# A nanobody against an Hcp family protein

The site on this target, an Hcp family type VI secretion system effector from Pseudomonadota, poses a mixed chemical problem. It is built mostly of β-strands and presents backbone hydrogen-bonding groups, aromatic and aliphatic side chains, and scattered charges, each calling for a different partner.

Target sequence: MPVPAYMTIEGATQGDISAGACSADSIGTLSKSSHEDEIMVQAFSGDIIVPKDPQSGQPSGQRVHDGFTITKIFDKSSPMLYQALSTGEQLNSVVLKWFRTAPSGEQEHYFTIEAKEATITGIRTQMPNCLDPNNNSFTHMEEVSFSYKEINWTHEVAGTSGTDSWNS

Starting nanobody (VHH): QVQLQESGGGLVQAGGSLRLSCAASGTTVEDNVMGWYRQAPGKEREFVATILPVGMRAYADSVKGRFTISRDNAKNTVYLQMNSLKPEDTAVYYCAVQAMPFSPPDYWGQGTQVTVSS

Folding the sequences together gives this model.
């Protein structure tokens, strides 16, 4: 069974954008006390393109990071994210944590992505037609897209990590 | 102990499609950076695609939009869906496991031949 990821965001202006995002006042019955100050992430996508430079005869050393997009429900962070988009606020740190069921049966934090010097590049908000019975399992959702200048990957159980960064 | 077994290669006409599979044992595809590489005759092995544990992906620009890497964690298998195949895609395709994105792979499969005829 897929487990949601959880995200924290430190904005250069607004501070802890994710504070209270997974609290009962924010998302109701979906709240998790162990993740109260984190944004619940329903889906994640991100692609990187590796160019080859045929003119130099060498692989291009600079990967093209298209950024990443998350899917989330409306929560306490939503107005602060719209504010960050509208002002172009730099996000000093965006941390995503993935969890899985350990052999003990407990949820374990096994993977982390940290994006640094990030910016929100778009928010797409959808409310499916609630009069259409095919939408009974949907809720109000938004897709938030990010760009970044540095990314770090960590496998928390294996103890391995990597980074990629560039001057843009 | 890590073993990677590729399958699904073959002969296909240009414009066609193939899906490659890589069954893993001795490691889990969910926990590792899994990748596809290829080697054409007389050329060095080159990067095609990777998928990170959390689903972030990387592609060579020569295959972007035509190839899709995916995995099935329950079957411990990685896939490469190859669409709109071109003769220059002809190569032996290798599944690989690596510790980090963009690092050299730690383990390789035996490879499967893909031949695209014009």
């Amino acid at each position: 069974m897929p487990v949601p990821a959880y995200m924290t965001i430190e904005g250069a202006t607004q501070g802890d954008i994710s504070a209270g995002a997974c609290s009962a006042d924010s998302i109701g019955t979906l709240s998790k006390s162990s993740h109260e100050d984190e944004i619940m992430v329903q889906a994640f996508s991100g692609d990187i393109i590796v160019p080859k430079d045929p003119q130099s005869g060498q692989p291009s050393g600079q990967r093209v990071h298209d950024g990443f997009t998350i899917t989330k429900i409306f929560d306490k962070s939503s107005p602060m994210l719209y504010q960050a988009l509208s002002t172009g606020e730099q996000l000093n740190s965006v941390v995503l944590k993935w969890f899985r069921t350990a052999p003990s049966g407990e949820q374990e934090h096994y993977f982390t992505i940290e994006a640094k010097e990030a910016t929100i590049t778009g928010i797409r908000t959808q409310m499916p037609n609630c009069l259409d019975p095919n939408n009974n399992s949907f809720t109000h959702m938004e897709e938030v897209s990010f760009s970044y200048k540095e990314i770090n990957w960590t496998h928390e159980v294996a103890g391995t990590s990597g980074t990629d960064s560039w001057n843009s | 102990q890590v073993q990677l077994q590729e399958s699904g290669g073959g002969l296909v006409q240009a414009g066609g499609s193939l899906r490659l599979s890589c069954a893993a044992s001795g490691t889990t595809v969910e926990d590792n950076v899994m990748g596809w590489y290829r080697q054409a005759p007389g050329k060095e092995r080159e990067f095609v695609a990777t998928i990170l544990p959390v689903g972030m992906r990387a592609y060579a620009d020569s295959v972007k939009g035509r190839f899709t890497i995916s995995r099935d964690n329950a079957k411990n298998t990685v896939y490469l869906q190859m669409n709109s195949l071109k003769p220059e895609d002809t190569a032996v395709y290798y599944c690989a496991v690596q510790a980090m994105p963009f690092s050299p792979p730690d383990y390789w499969g035996q490879g499967t031949q893909v031949t695209v005829s014009s």

Numbering is sequential along each chain rather than by an antibody scheme. Every structure and every verdict on binding here comes from a computed prediction, not a measurement. Mutations are always in the nanobody, and each mutant is compared with the reference, the best design so far.

## CDR2 and CDR3

Problem: How does the starting design fare with p.Ala58Pro in CDR2 and p.Met100Phe in CDR3?

Solution: It ranks far worse, and no reliable complex is predicted. In the reference, Ala58 rests on target Ile48, and Met100 on target Thr160, Ser161 and Gly162. Proline may distort the backbone between Arg57 and Tyr59, which both hydrogen-bond to a target strand, but either mutation could be responsible.

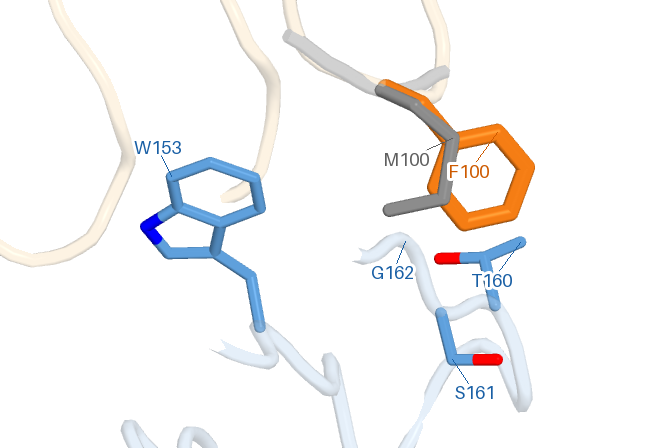
The mutation p.Met100Phe, overlaid on the reference pose near target Trp153, Thr160, Ser161 and Gly162, with the old side chain gray, the new one orange and target residues blue. Each close-up shows one of several predicted models, with close polar atoms joined by dashes; the text goes by what most predictions agree on, which may be fewer bonds.

Problem: What if p.Met100Phe is paired with p.Val54Phe in CDR2?

Solution: This mutant also scores far below the reference, with its placement uncertain. Val54 sits against target Trp98, Phe111 and Ile113, where a ring may be too bulky. Both mutants so far share Phe100, so that residue could equally be the cause.

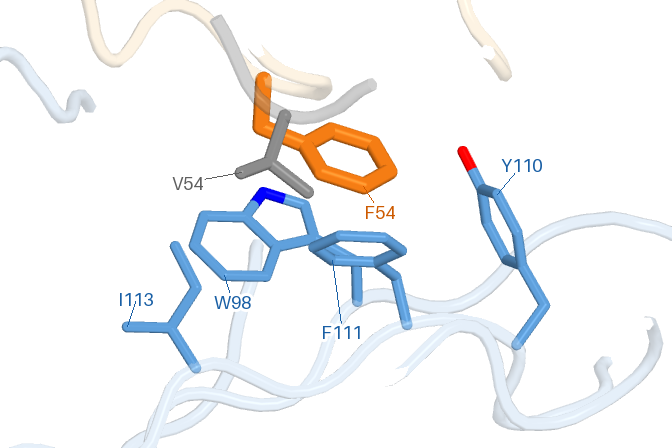
The mutation p.Val54Phe beside target Trp98, Phe111 and Ile113.

Problem: What follows from p.Val54Leu with p.Pro101Arg in CDR3?

Solution: A far worse rank follows, without a dependable model of the complex. Pro101 lies on target Trp153, and arginine would bring a charge to that nonpolar contact. Leucine keeps position 54 hydrophobic but changes its shape.

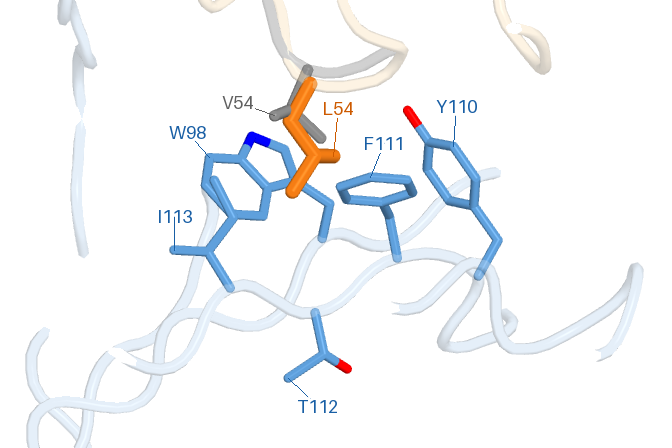
The mutation p.Val54Leu, overlaid on the reference pose near target Trp98, Phe111 and Ile113.

Problem: How do p.Val54Thr and p.Pro101Ile compare with the reference?

Solution: They score far below it, and the binding arrangement is unresolved. Threonine matches valine's shape but would put a hydroxyl in the hydrophobic patch around target Phe111. Isoleucine branches close to the backbone, which might not suit the loop over target Trp153.

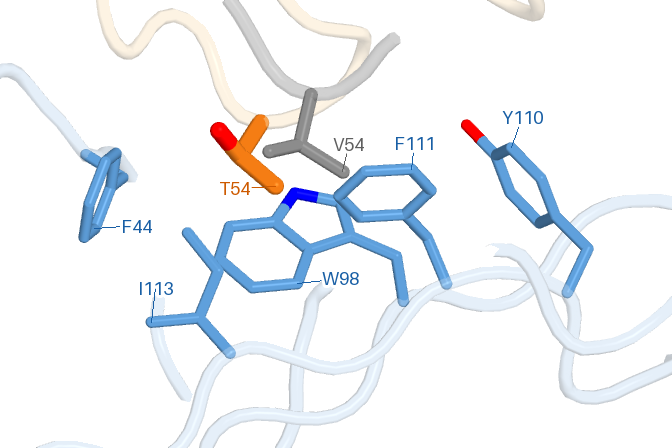
The mutation p.Val54Thr beside target Trp98, Phe111 and Ile113.

## The strand edge and its neighbours

Problem: What is the effect of p.Glu30Ser in CDR1, p.Arg57His in CDR2 and p.Phe102Met in CDR3?

Solution: The mutant ranks far worse and cannot be placed with confidence. Glu30 only grazes target Tyr110. Arg57, however, forms a salt bridge with target Asp47, and Phe102 leans on target Ile48, Val50 and Arg63. Giving up that charge or that ring may be costly.

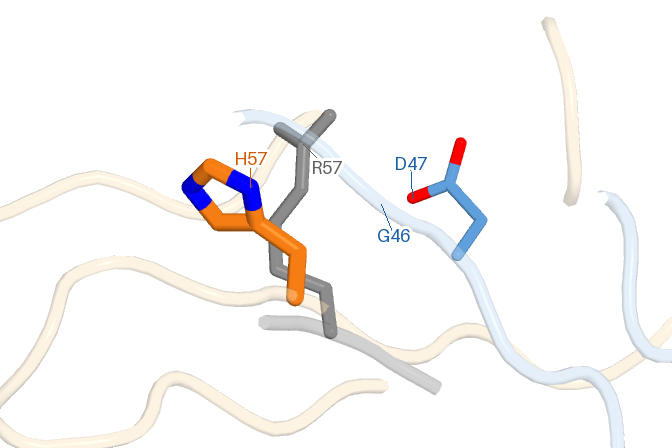
The mutation p.Arg57His beside target Gly46 and Asp47.

Problem: What happens with p.Gly55Asp, p.Met56Phe and p.Tyr59Leu, all in CDR2?

Solution: The mutant ranks far better and becomes the reference, carrying all three mutations forward. Gly55 has no stable contact, whereas Asp55 makes a backbone hydrogen bond to target Gly46. Phe56 keeps methionine's contacts with target Phe44, Gly46, Ile151 and Trp153 and also reaches Asp47, Ile48 and Ile113. Leu59 preserves tyrosine's backbone bonds to target Ile48 and Val50.

Elsewhere, binder Glu30 gains a salt bridge to target Arg100, Asp31 a hydrogen bond to target His155, and Leu52 a contact with target Phe111, while Ala58 eases away from target Ile48. A better-filled hydrophobic pocket and longer strand pairing plausibly explain the gain, though no mutation is tested alone.

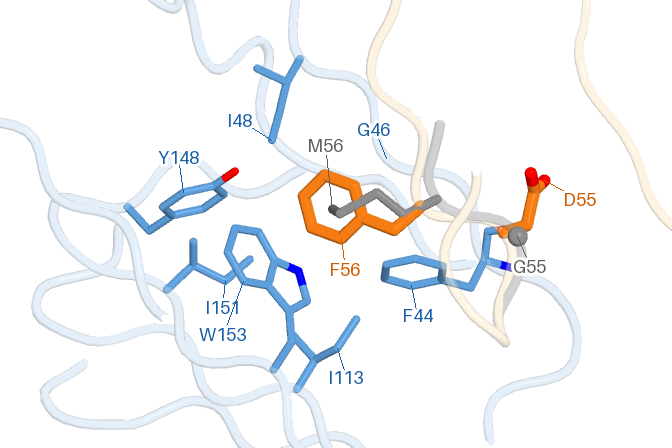
The mutations p.Met56Phe and p.Gly55Asp among target Phe44, Gly46, Ile48, Ile113, Ile151 and Trp153.

Problem: How does this reference respond to p.Pro53Ile and p.Arg57Ser in CDR2?

Solution: The mutant scores far below it, with no trustworthy pose. Pro53 nestles against target Phe111 and His155, and its ring may help shape the loop. Serine could still make Arg57's backbone bonds to target Gly46 and Ile48, but not its salt bridge to Asp47.

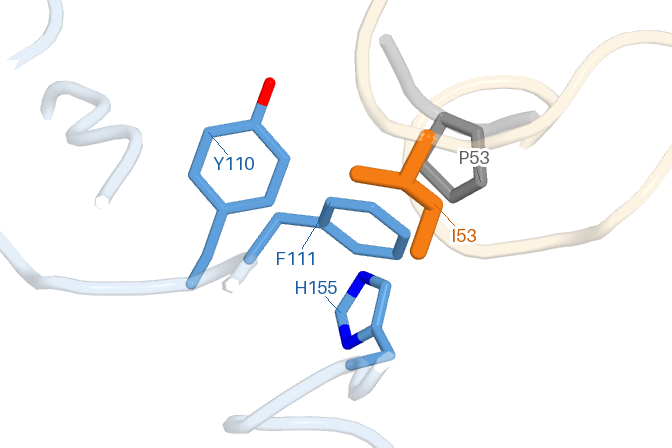
The mutation p.Pro53Ile, overlaid on the reference pose near target Tyr110, Phe111 and His155.

Problem: Where does a mutant with p.Leu52Ile, p.Asp55Leu and p.Phe102Gly rank?

Solution: It ranks far worse, and its contacts cannot be read reliably. In the reference, Leu52 touches target Phe111 and Trp153, and Asp55 bonds to target Gly46. The starkest change is glycine, which removes the ring covering target Ile48, Pro59 and Arg63 and may leave a gap.

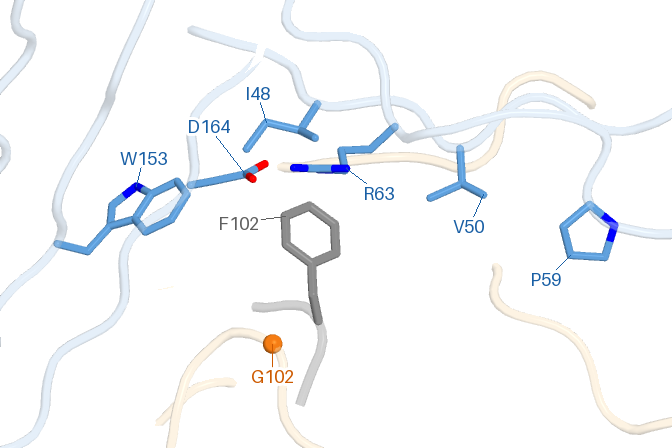
The mutation p.Phe102Gly beside target Ile48, Val50, Pro59 and Arg63.

Problem: What comes of combining p.Asp31Gln in CDR1 with p.Val54Ile and p.Arg57His?

Solution: The combination scores far below the reference. Here the contacts can be read. Gln31 loses aspartate's salt bridge to target Arg100 and its hydrogen bond to His155, which it now only brushes. His57 keeps the backbone bonds but loses the salt bridge to target Asp47. Ile54 still touches target Trp98 and Phe111 and adds Ile113, so the lost charge pairs are the likelier explanation.

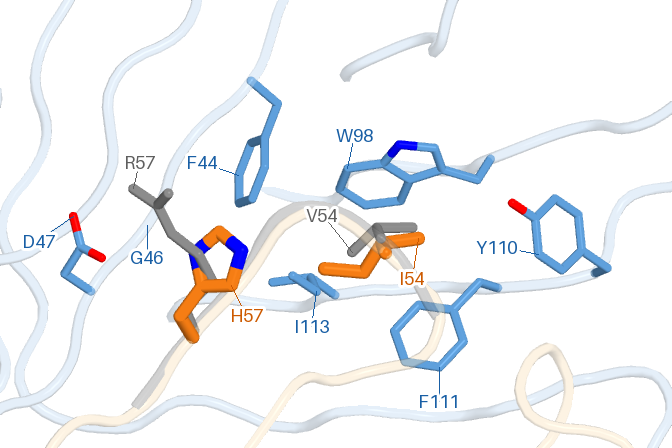
The mutations p.Val54Ile and p.Arg57His near target Gly46, Asp47, Trp98, Phe111 and Ile113.

## The hydrophobic patch around target Trp153

Problem: How do p.Phe56Arg and p.Ala58Met in CDR2 fare?

Solution: Together they rank far worse, leaving no convincing complex. Arginine would carry a charge into the pocket that Phe56 fills between target Phe44, Ile113, Ile151 and Trp153. Methionine adds bulk where Ala58 only skims target Ile48 and Val50.

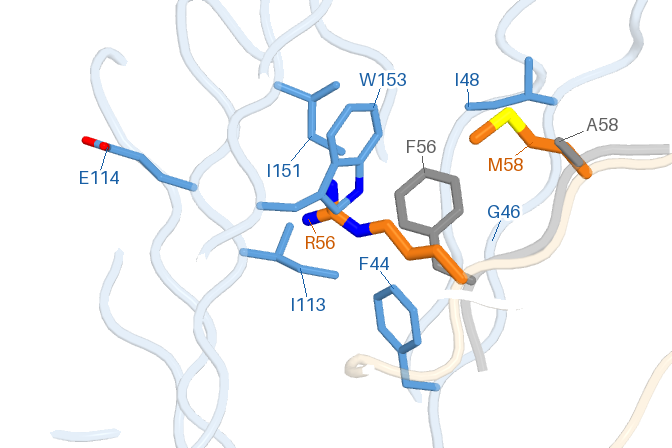
The mutations p.Phe56Arg and p.Ala58Met, overlaid on the reference pose near target Phe44, Ile48, Ile151 and Trp153.

Problem: What about p.Asp55Asn with p.Phe56Thr?

Solution: This pair scores far below the reference, and the pose is in doubt. Asparagine could in principle keep Asp55's backbone bond to target Gly46. Threonine is much smaller and more polar than phenylalanine, so an underfilled pocket is a plausible cause.

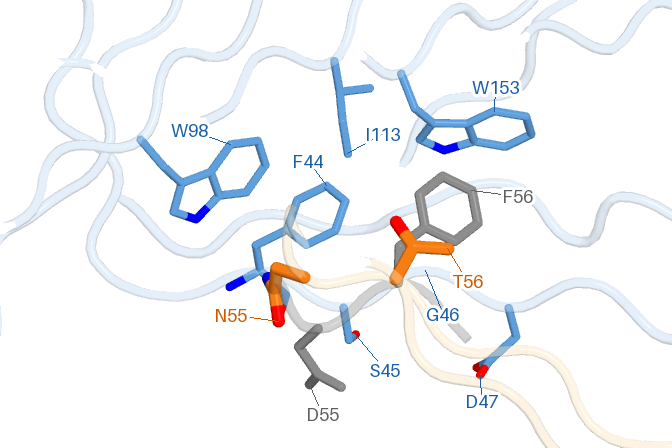
The mutations p.Phe56Thr and p.Asp55Asn, overlaid on the reference pose near target Phe44, Gly46, Ile113 and Trp153.

Problem: What do p.Val54Ile, p.Leu59Ser and p.Pro101Thr do together?

Solution: They yield a far worse rank and no settled pose. Threonine makes the contact with target Trp153 more polar. Ile54 packs normally in the earlier mutant that carries it, and Leu59 bonds to target Ile48 and Val50 through its backbone, so the contacts reveal no clear cause.

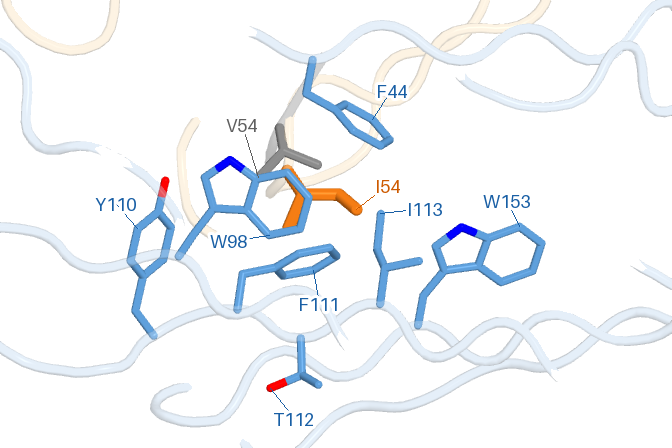
The mutation p.Val54Ile, overlaid on the reference pose near target Trp98, Phe111 and Ile113.

Problem: How does the design respond to p.Leu52Tyr and p.Arg57Leu?

Solution: It scores far below the reference, and the modelled placement is unreliable. Tyrosine may crowd the space Leu52 occupies against target Phe111 and Trp153. Like histidine and serine, leucine at 57 offers target Asp47 no firm positive charge.

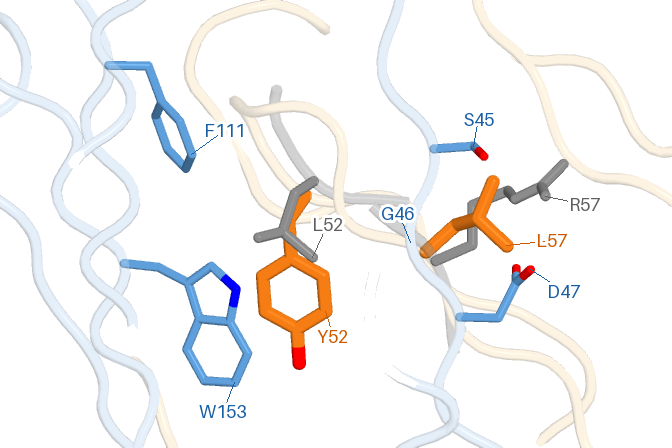
The mutations p.Leu52Tyr and p.Arg57Leu, overlaid on the reference pose near target Asp47, Phe111 and Trp153.

## The rim at target Arg100 and His155

Problem: What is the result of p.Asp31Ile with p.Pro53Phe?

Solution: The mutant ranks far worse, with no well-defined complex. Isoleucine cannot reproduce Asp31's salt bridge to target Arg100 or its side-chain hydrogen bonding. Phenylalanine would need more room than Pro53 beside target Phe111 and His155.

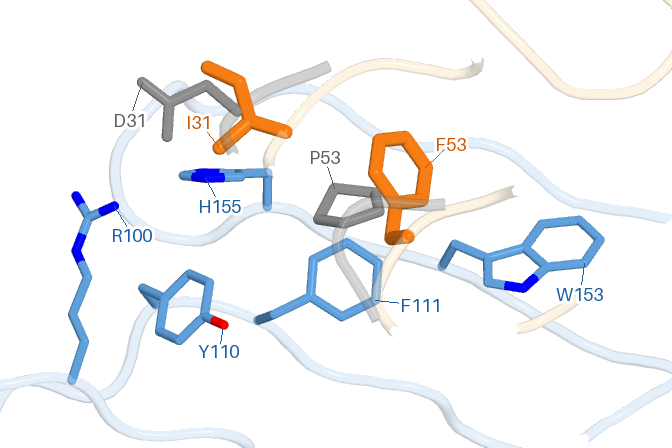
The mutations p.Asp31Ile and p.Pro53Phe near target Arg100, Phe111 and His155.

Problem: And p.Asp31Leu with p.Pro53Thr at the same positions?

Solution: These too score far below the reference, without a credible pose. Threonine is modest in size, so crowding at 53 is unlikely to explain both results. Both mutants lose the acid facing target Arg100 and the proline's backbone restraint, and either loss may matter.

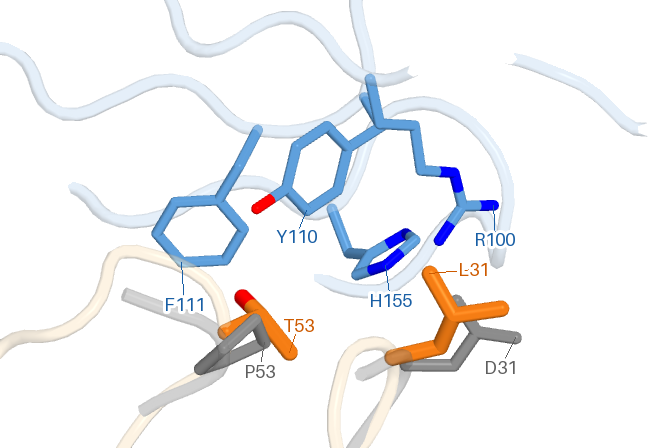
The mutations p.Asp31Leu and p.Pro53Thr, overlaid on the reference pose near target Arg100, Phe111 and His155.

## The loops facing target Trp153

Problem: How does a mutant with p.Val33Ala in CDR1 and p.Pro101Leu in CDR3 compare?

Solution: It ranks better and becomes the reference, with both mutations retained. Neither Val33 nor Ala33 has a lasting target contact, and Leu101 lies on target Trp153 as proline does. Binder Ala99 now meets target Thr160, and Met100 reaches target Phe111 while leaving Gly162. Phe56 no longer touches target Asp47.

These shifts suggest that CDR3 settles differently, perhaps through leucine's shape or room freed by alanine. The earlier mutants with Arg, Ile or Thr at 101 all also change Val54, so they do not show that proline is needed.

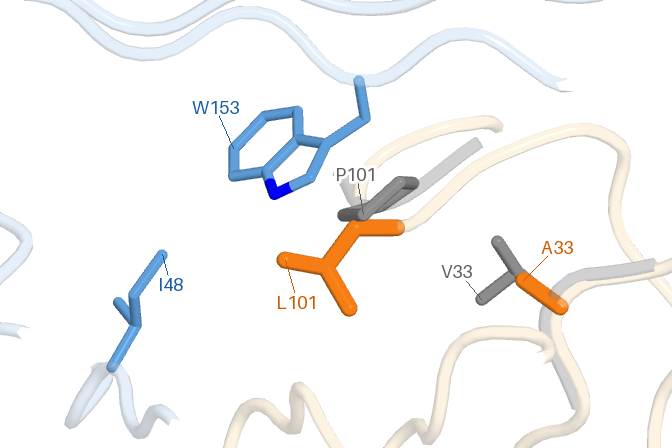
The mutations p.Pro101Leu and p.Val33Ala, with target Ile48 and Trp153.

Problem: What happens on adding p.Leu52Phe, p.Asp55Glu and p.Phe56Ile?

Solution: The mutant scores far below the reference, and its position on the target is unclear. Phenylalanine at 52 may crowd target Phe111 and Trp153, while isoleucine at 56 lacks the reach of methionine or phenylalanine into the pocket. Glutamate keeps the charge at 55 but lengthens the side chain next to target Gly46.

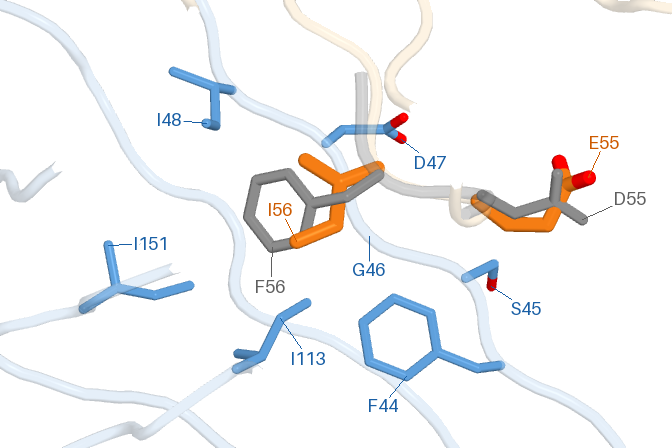
The mutations p.Phe56Ile and p.Asp55Glu near target Phe44, Gly46, Ile48, Ile113 and Ile151.

## The whole interface

The best design carries p.Val33Ala, p.Gly55Asp, p.Met56Phe, p.Tyr59Leu and p.Pro101Leu. It ranks far better than the start, and its interface is predicted with confidence.

Final sequence: QVQLQESGGGLVQAGGSLRLSCAASGTTVEDNAMGWYRQAPGKEREFVATILPVDFRALADSVKGRFTISRDNAKNTVYLQMNSLKPEDTAVYYCAVQAMLFSPPDYWGQGTQVTVSS

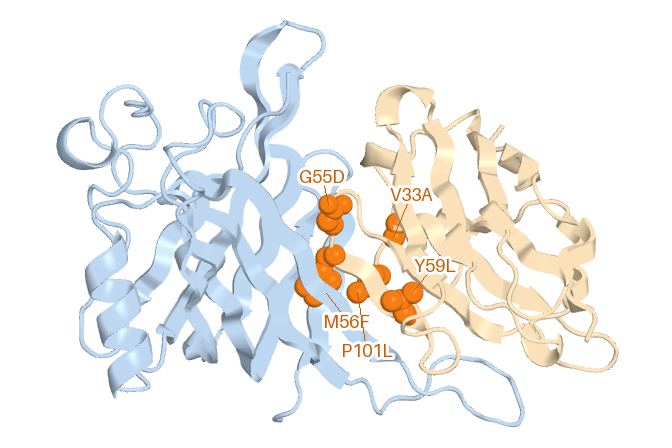
The final complex, with the target pale blue, the nanobody pale orange and side chains that differ from the start as orange spheres.

The predictions favor a binder whose backbone at 55, 57, 59 and 61 pairs with target Gly46, Ile48 and Val50. Beside that strand they favor a large nonpolar residue at 56, with phenylalanine filling the pocket of target Phe44, Ile113, Ile151 and Trp153. Compact Leu52, Pro53 and Val54 cover target Phe111 and its neighbours. In CDR3, hydrophobic Met100 and Leu101 meet target Trp153, and aromatic Phe102 covers target Ile48 and Arg63.

Around this core, the favored charges are complementary: Glu30 and Asp31 for target Arg100, Arg57 for target Asp47, and framework Glu46 for target Lys52, although binder Arg38 puts a like charge near that lysine.

The predictions disfavor designs that remove the charge at 31 or 57, put a small or charged residue at 56, place rings at 52 or 54, or replace Pro53 or Phe102. Because every mutant combines mutations, these cautions are inferences about each position.